Changing a nanobody one residue at a time against a Maestro heat-like repeat protein

The target sequence, from Spirurina Maestro heat-like repeat-containing protein family member 1 (possibly one domain of it): MLQTLSKLIESVYSIKPRQAEAAGLPVLWELLKTPPRSSSDPEVRDAIRHFAVTMARCLSNKTLLELSTFRISPSQKKTLQELIS

The starting binder, a 124-residue nanobody: QVQLQESGGGLVQAGGSLRLSCAASGRIDSNYDMGWFRQAPGKEREFVAAIDWGDGSTYDADSVKGRFAISRDNAKNTVYLQMNSLKPEDTAVYYCAALERIVTGGRSRYETYWGQGTQVTVSS

Predicted complex (target, then binder):
């Protein structure tokens, strides 16, 4: 579940940043590329936003957005910017 | 600092194929991604494909999936973009890029290095 993954990443990032990134970033890219049908549900949408914000808090907004240029389209990057703003 | 040199651009008919190459100066290691971007006139630069130098994972933009393939030669510090089934919409300047992951104070940041670009023109 995204909420459990977010808590795990927050708890371990300062100790094992590469492992936290390897666990979380692929999930983030997939959510942006192929949003689940349930993402219109407010509870699911809030969980997705919280997860994206968690990744941005760990890496910084600038760093996360810079990496995203190598993973996703400009329109998907704009979605990410809205989520973490 | 990494320097990047693209080659292989040119003019090709629709339906044709072209292979781009990009050689990197210095040693590229597991902290790097290498990739390709393109920019058509009047449009923003867009991601095309990337490869994680550490584990070899590849990433493709949806617009080129199934037609373009990124690959590498580790010994030559070179990344390739095989472009098949080319369309006039693929006409653009193609840029090689490298993304260096740097861990400082227990935190990641990234540095991006850009090539000069190579023109690809697909005629109908």

The site is mostly helical. Target Phe70 lies against the nanobody's framework and CDR3, and neighbouring Arg71 forms a salt bridge with binder Asp33 in CDR1. CDR3 also reaches target Thr63 and Leu67, the backbone of Arg57 and Cys58, and a stretch containing Tyr13, Arg18 and Glu21.

All structures and effects on binding here are computational predictions, not measurements. Numbering runs sequentially along each chain and follows no antibody scheme. Each design is compared with the working design, the best one up to that point.

Design 1. Gly106Ser, in CDR3, ranks about level with the starting nanobody. The glycine only grazes target Tyr13, Ser14 and Pro17, and the serine stays just as loosely beside the first two. Binder Ser108 loses its backbone hydrogen bond to target Tyr13. A small polar side chain seems to add little here, and the change is not kept.

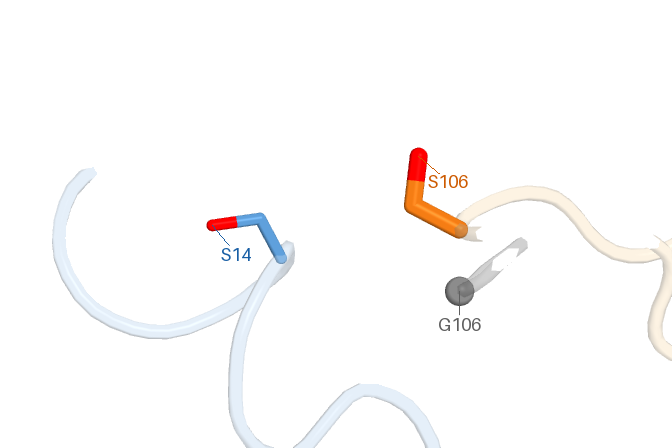
Gly106Ser beside target Ser14, with the old residue in gray, the new side chain in orange and the target's residues in blue. Only one of the repeated predictions is pictured each time, with dashes for its possible hydrogen bonds; the text goes by what most predictions agree on, which may be fewer bonds.

Design 2. Asp52Val, in CDR2, outperforms the start in silico. The aspartate has no consistent contact with the target, while the valine brushes target Arg71. Binder Ser108 again loses its bond to target Tyr13. Such a light touch hardly explains the gain, though a small nonpolar residue may sit more comfortably here than an unpaired charge. This becomes the working design.

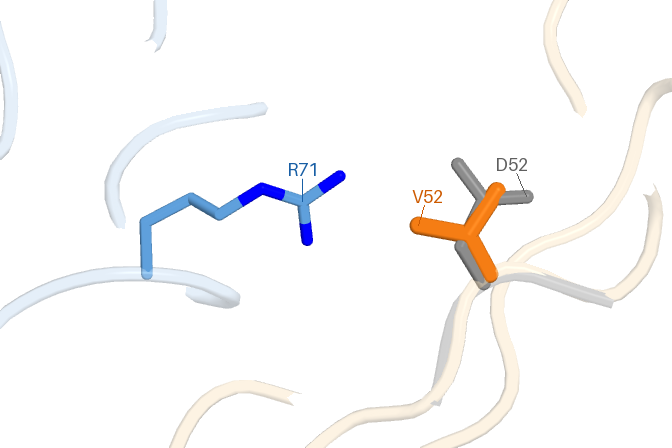
Asp52Val with target Arg71.

Design 3. Ser30Glu, in CDR1, leaves the ranking essentially unchanged. Both residues sit at the fringe of target Arg18. Glutamate could in principle pair with that arginine, but no salt bridge forms, so nearby opposite charges are apparently not enough. Ser30 stays.

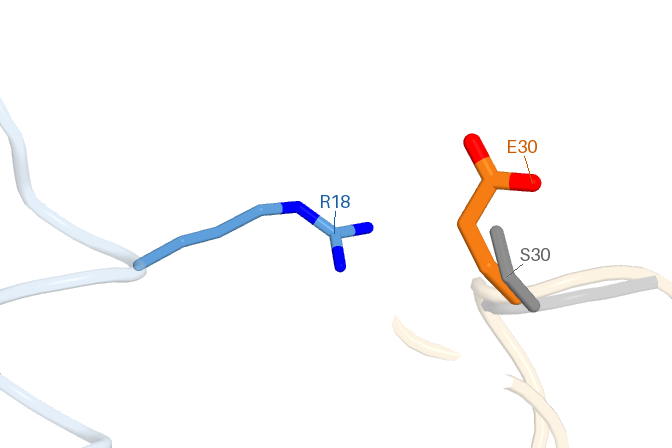
Ser30Glu near target Arg18.

Design 4. Asp33Leu, in CDR1, ranks far lower. The aspartate makes the salt bridge to target Arg71, and with leucine the model can no longer place the nanobody reliably. Leucine is of similar size but cannot pair with a positive charge, which suggests that the charge is what matters. The change is dropped.

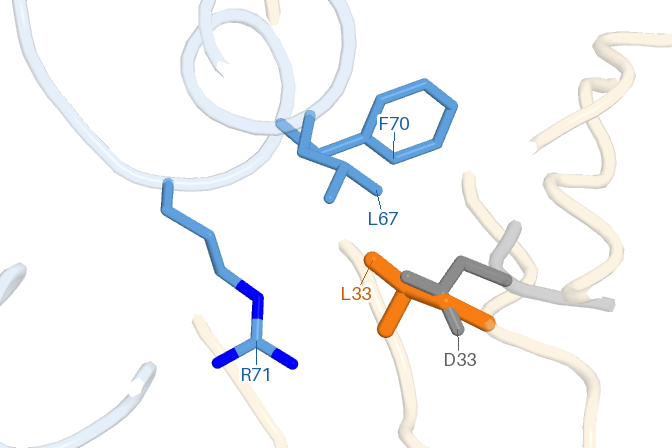
Asp33Leu with target Leu67, Phe70 and Arg71.

Design 5. With Ala50Leu, in CDR2, the nanobody underperforms badly in silico. The alanine's methyl group rests against target Phe70, whereas the leucine variant has no dependable binding geometry. More hydrophobic surface might seem a good match for an aromatic ring, but there is probably no room for it. Ala50 remains.

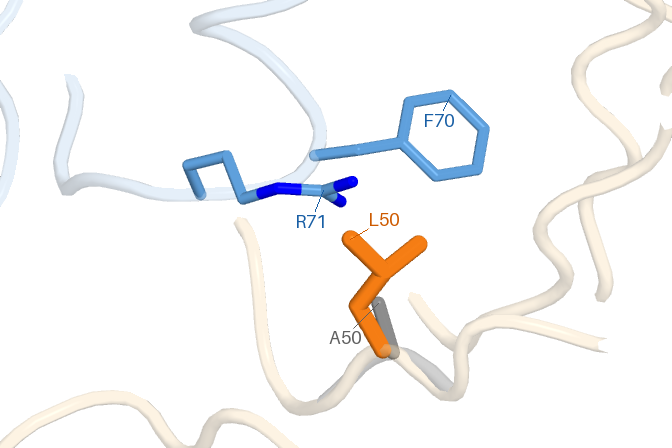
Ala50Leu, laid onto the earlier design's pose, with target Phe70 and Arg71.

Design 6. Leu99Arg, in CDR3, also ranks far below the working design. The leucine nestles against target Leu67 and Phe70, and with arginine the predicted complex becomes uncertain. A long, charged side chain is likely a poor fit for this snug, oily spot in both shape and chemistry. Leu99 is retained.

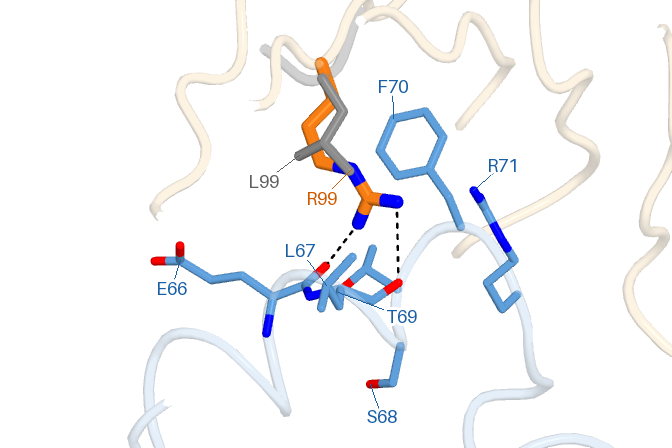
Leu99Arg beside the target stretch from Glu66 to Arg71.

Design 7. Asp33Gly drops the design far down the ranking. Glycine removes the side chain that pairs with target Arg71, and no convincing arrangement of the complex emerges. Since glycine cannot crowd anything, the missing acid is the simplest explanation for both this result and the leucine one. The change is discarded.

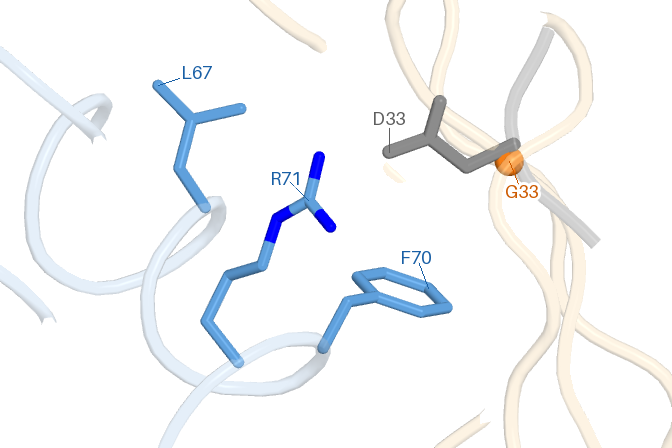
Asp33Gly with target Leu67, Phe70 and Arg71.

Design 8. Gly106Gln ranks about the same as the working design. Like the glycine, the glutamine only skims target Tyr13 and Pro17, and elsewhere binder Asn31 loses its hydrogen bond to target Arg18. The position evidently has room for a longer side chain, but this polar one finds no firm partner and is not carried forward.

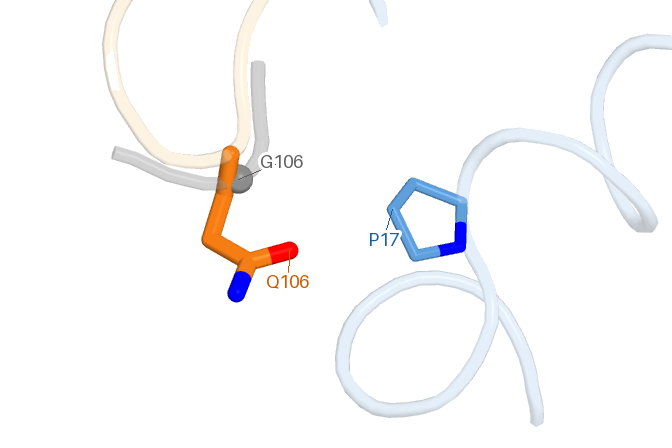
Gly106Gln near target Pro17.

Design 9. Tyr110Phe, in CDR3, ranks higher. The tyrosine lies against target Thr63 and Leu67, and the phenylalanine keeps those contacts while extending to Glu66. The hydrogen bond from binder Asn31 to target Arg18 disappears. The hydroxyl has no evident partner, so removing it may let the ring settle more closely against the helix. Phe110 joins Val52 in the working design.

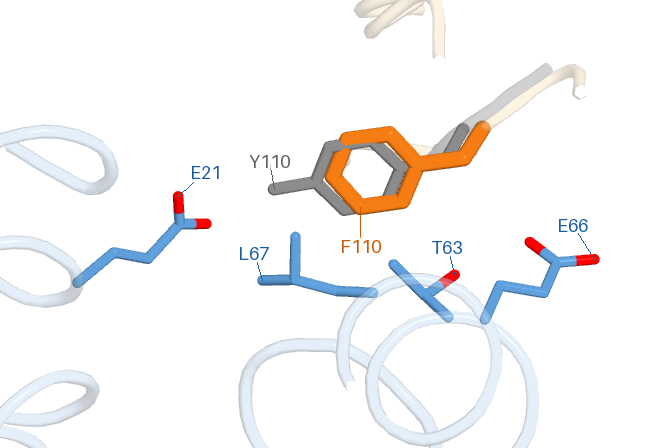
Tyr110Phe with target Glu21, Thr63, Glu66 and Leu67.

Design 10. Arg101Leu, in CDR3, underperforms by a wide margin in silico. The arginine lies along target Arg18, despite their like charges, and forms a salt bridge with target Glu21. Leucine would remove the repulsion, yet the model loses confidence in how the proteins meet. The salt bridge and the long side chain's packing presumably outweigh the cost of the neighbouring charge. Arg101 stays.

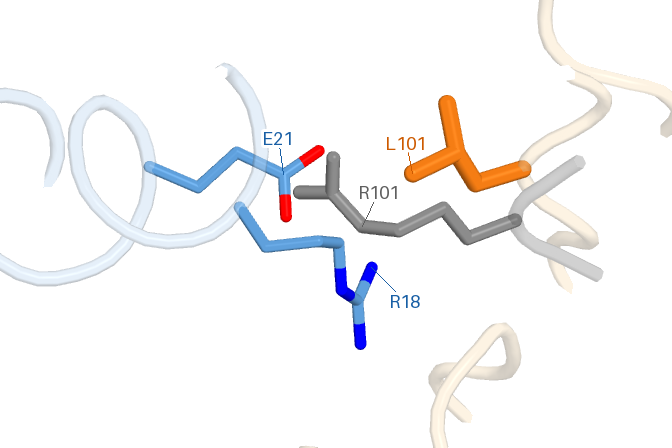
Arg101Leu with target Arg18 and Glu21.

Design 11. Asp33Glu outperforms the working design in silico. The salt bridge to target Arg71 persists, now made by a side chain one carbon longer. Binder Phe110 gains a backbone hydrogen bond to target Glu66, while binder Phe47 loses contact with target Ile72 and binder Ala50 with target Phe70. The extra reach may let the nanobody sit a little differently while keeping the charge that leucine and glycine lack. Glu33 is carried forward.

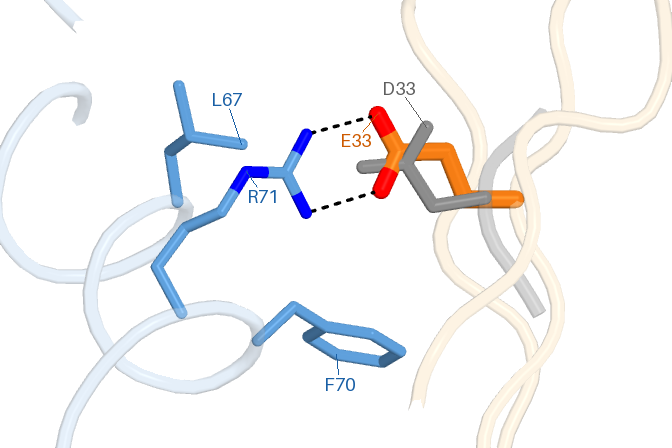
Asp33Glu with target Leu67, Phe70 and Arg71.

Design 12. Val103Ile, in CDR3, ranks lower. The valine makes no lasting contact with the target, and the isoleucine just reaches target Arg18. Binder Ser108 gains a hydrogen bond to target Glu21, but binder Phe110 loses its backbone bond to target Glu66. The added bulk may nudge the loop, though the contacts offer no clear cause. The change is set aside.

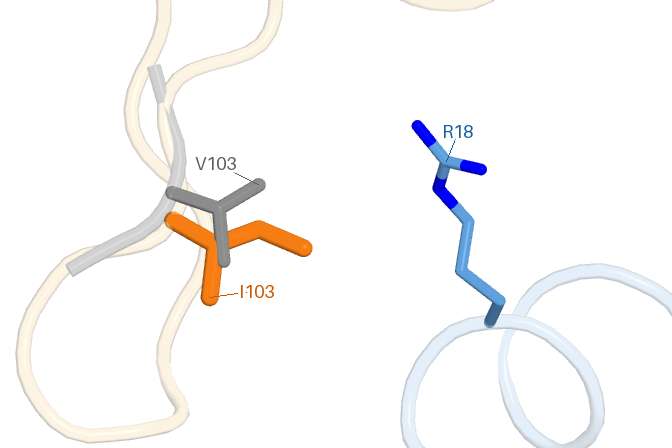
Val103Ile near target Arg18.

Design 13. Thr104Ser, in CDR3, makes no real difference to the ranking. Neither residue engages the target consistently, so losing a methyl group here probably leaves the interface alone. The working design keeps Thr104.

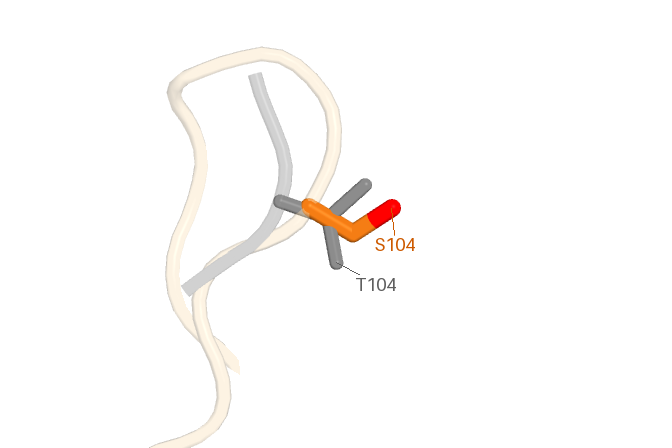
Thr104Ser, with no target residue close enough to be drawn.

Design 14. Val103Ala ranks roughly even with the working design. Alanine, like valine, has no steady hold on the target, but contacts shift along the loop. Binder Arg107 picks up target Leu59 and Ser60, and binder Ser108 trades a backbone hydrogen bond with target Thr63 for one with Tyr13. Binder Phe110 loses both its packing and its backbone bond with target Glu66. That bond is thus lost in both position 103 variants, so its loss alone is unlikely to explain the isoleucine result. Val103 remains.

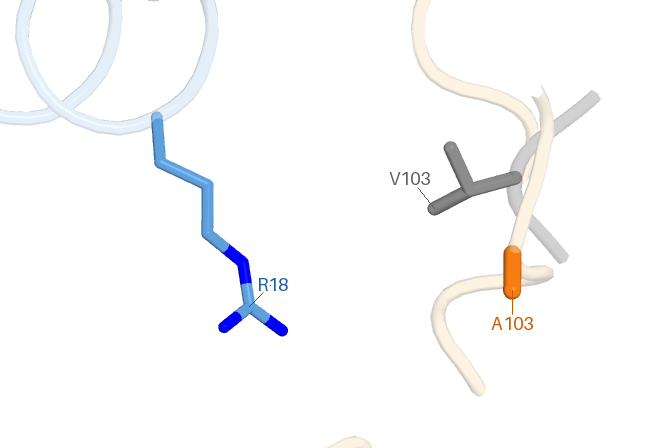
Val103Ala near target Arg18.

Design 15. Gly106Phe ranks above the working design. Where the glycine only brushes target Pro17, the phenylalanine lies against target Tyr13 and Ser14. Binder Ser108 also gains a hydrogen bond to target Arg18. A broad aromatic ring seems able to cover a surface that serine and glutamine merely skimmed in earlier designs. Phe106 enters the working design.

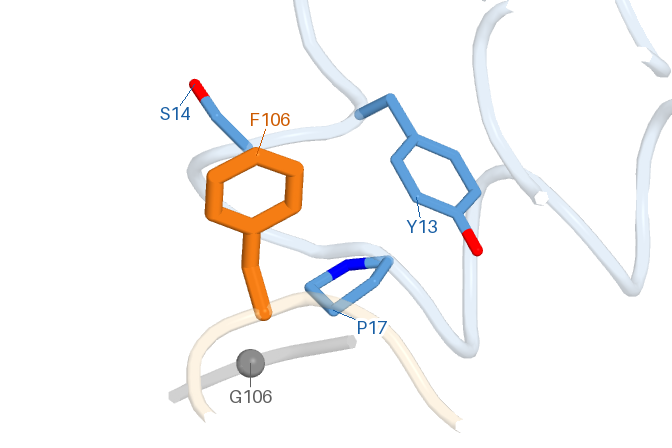
Gly106Phe with target Tyr13, Ser14 and Pro17.

Design 16. Phe110Pro falls far lower in the ranking. The phenylalanine covers target Thr63, Glu66 and Leu67, and the proline variant cannot be positioned with any certainty. Proline removes the aromatic ring, restricts the backbone and has no amide hydrogen to donate, and any of these could contribute. Phe110 is kept.

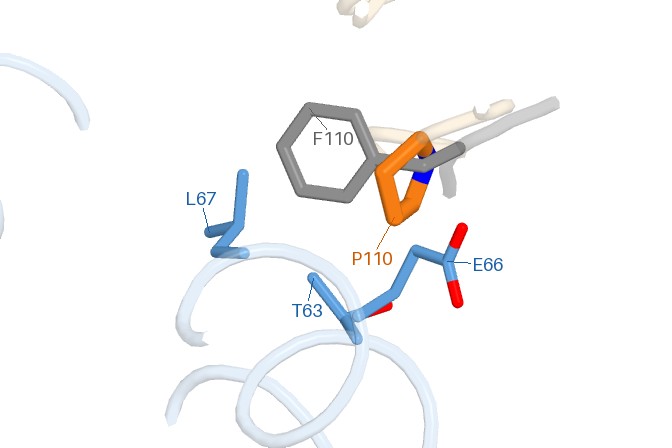
Phe110Pro with target Thr63, Glu66 and Leu67.

Design 17. Leu99Tyr heavily underperforms the working design in silico. The leucine at this stage rests against target Phe70, and tyrosine leaves the predicted binding mode unresolved. Two aromatic rings can stack well, but tyrosine may be too bulky for this space, or its hydroxyl may be unwelcome. The change is not adopted.

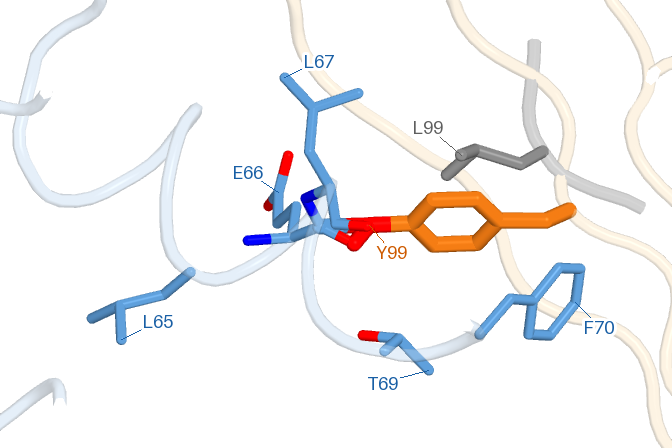
Leu99Tyr with target Leu65, Glu66, Leu67, Thr69 and Phe70.

Design 18. Leu99Phe likewise ranks far lower. Leucine's contact with target Phe70 again gives way to a complex the model cannot settle. Phenylalanine has neither a charge nor a hydroxyl, so size or shape is the likeliest problem it shares with arginine and tyrosine. Leu99 stays.

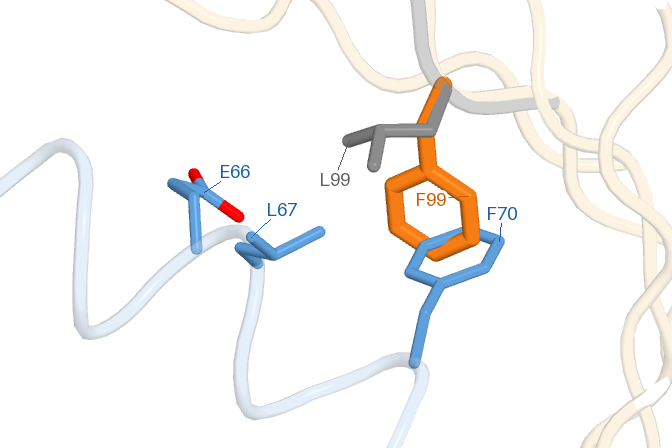
Leu99Phe, laid onto the earlier design's pose, with target Glu66, Leu67 and Phe70.

The best design overall is design 15, which carries Asp33Glu/Asp52Val/Gly106Phe/Tyr110Phe. It ranks far higher than the starting nanobody, and its interface is predicted with confidence.

Its sequence: QVQLQESGGGLVQAGGSLRLSCAASGRIDSNYEMGWFRQAPGKEREFVAAIVWGDGSTYDADSVKGRFAISRDNAKNTVYLQMNSLKPEDTAVYYCAALERIVTGFRSRFETYWGQGTQVTVSS

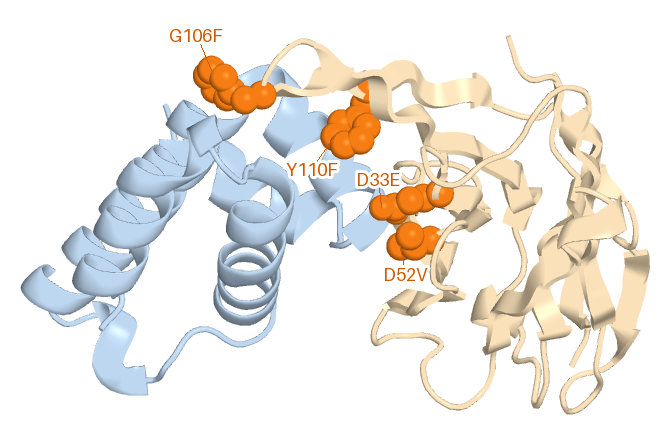
The whole final complex, with the target in pale blue, the binder in pale orange and the side chains that differ from the start as orange spheres.

The predictions favor a binder that fits closely around target Phe70. Binder Phe37, Phe47, Ala97, Leu99 and Thr112 surround that ring, and bigger is not better near it: leucine is preferred to all three larger residues tried at 99, and alanine to leucine at 50.

They also favor two salt bridges. Target Arg71 calls for an acid at binder position 33, with glutamate ahead of aspartate. Target Glu21 pairs with binder Arg101, which is preferred to leucine even with target Arg18 alongside.

Aromatic rings do well where CDR3 lies over the target's helices: phenylalanine at 110 against target Thr63, Glu66 and Leu67, and at 106 against target Tyr13 and Ser14. Valine is favored over aspartate at 52, for less obvious reasons. The modelled interface also includes binder Glu44 pairing with target Lys78, binder Tyr59 against target Arg71, and hydrogen bonds from binder Arg107 and Ser108, although none of these positions is varied here.

The changes tried at binder positions 30, 103 and 104 bring no predicted gain, and isoleucine at 103 sets the design back. Above all, the predictions argue against removing the charge at 33 or 101, enlarging 50 or 99, and putting proline at 110.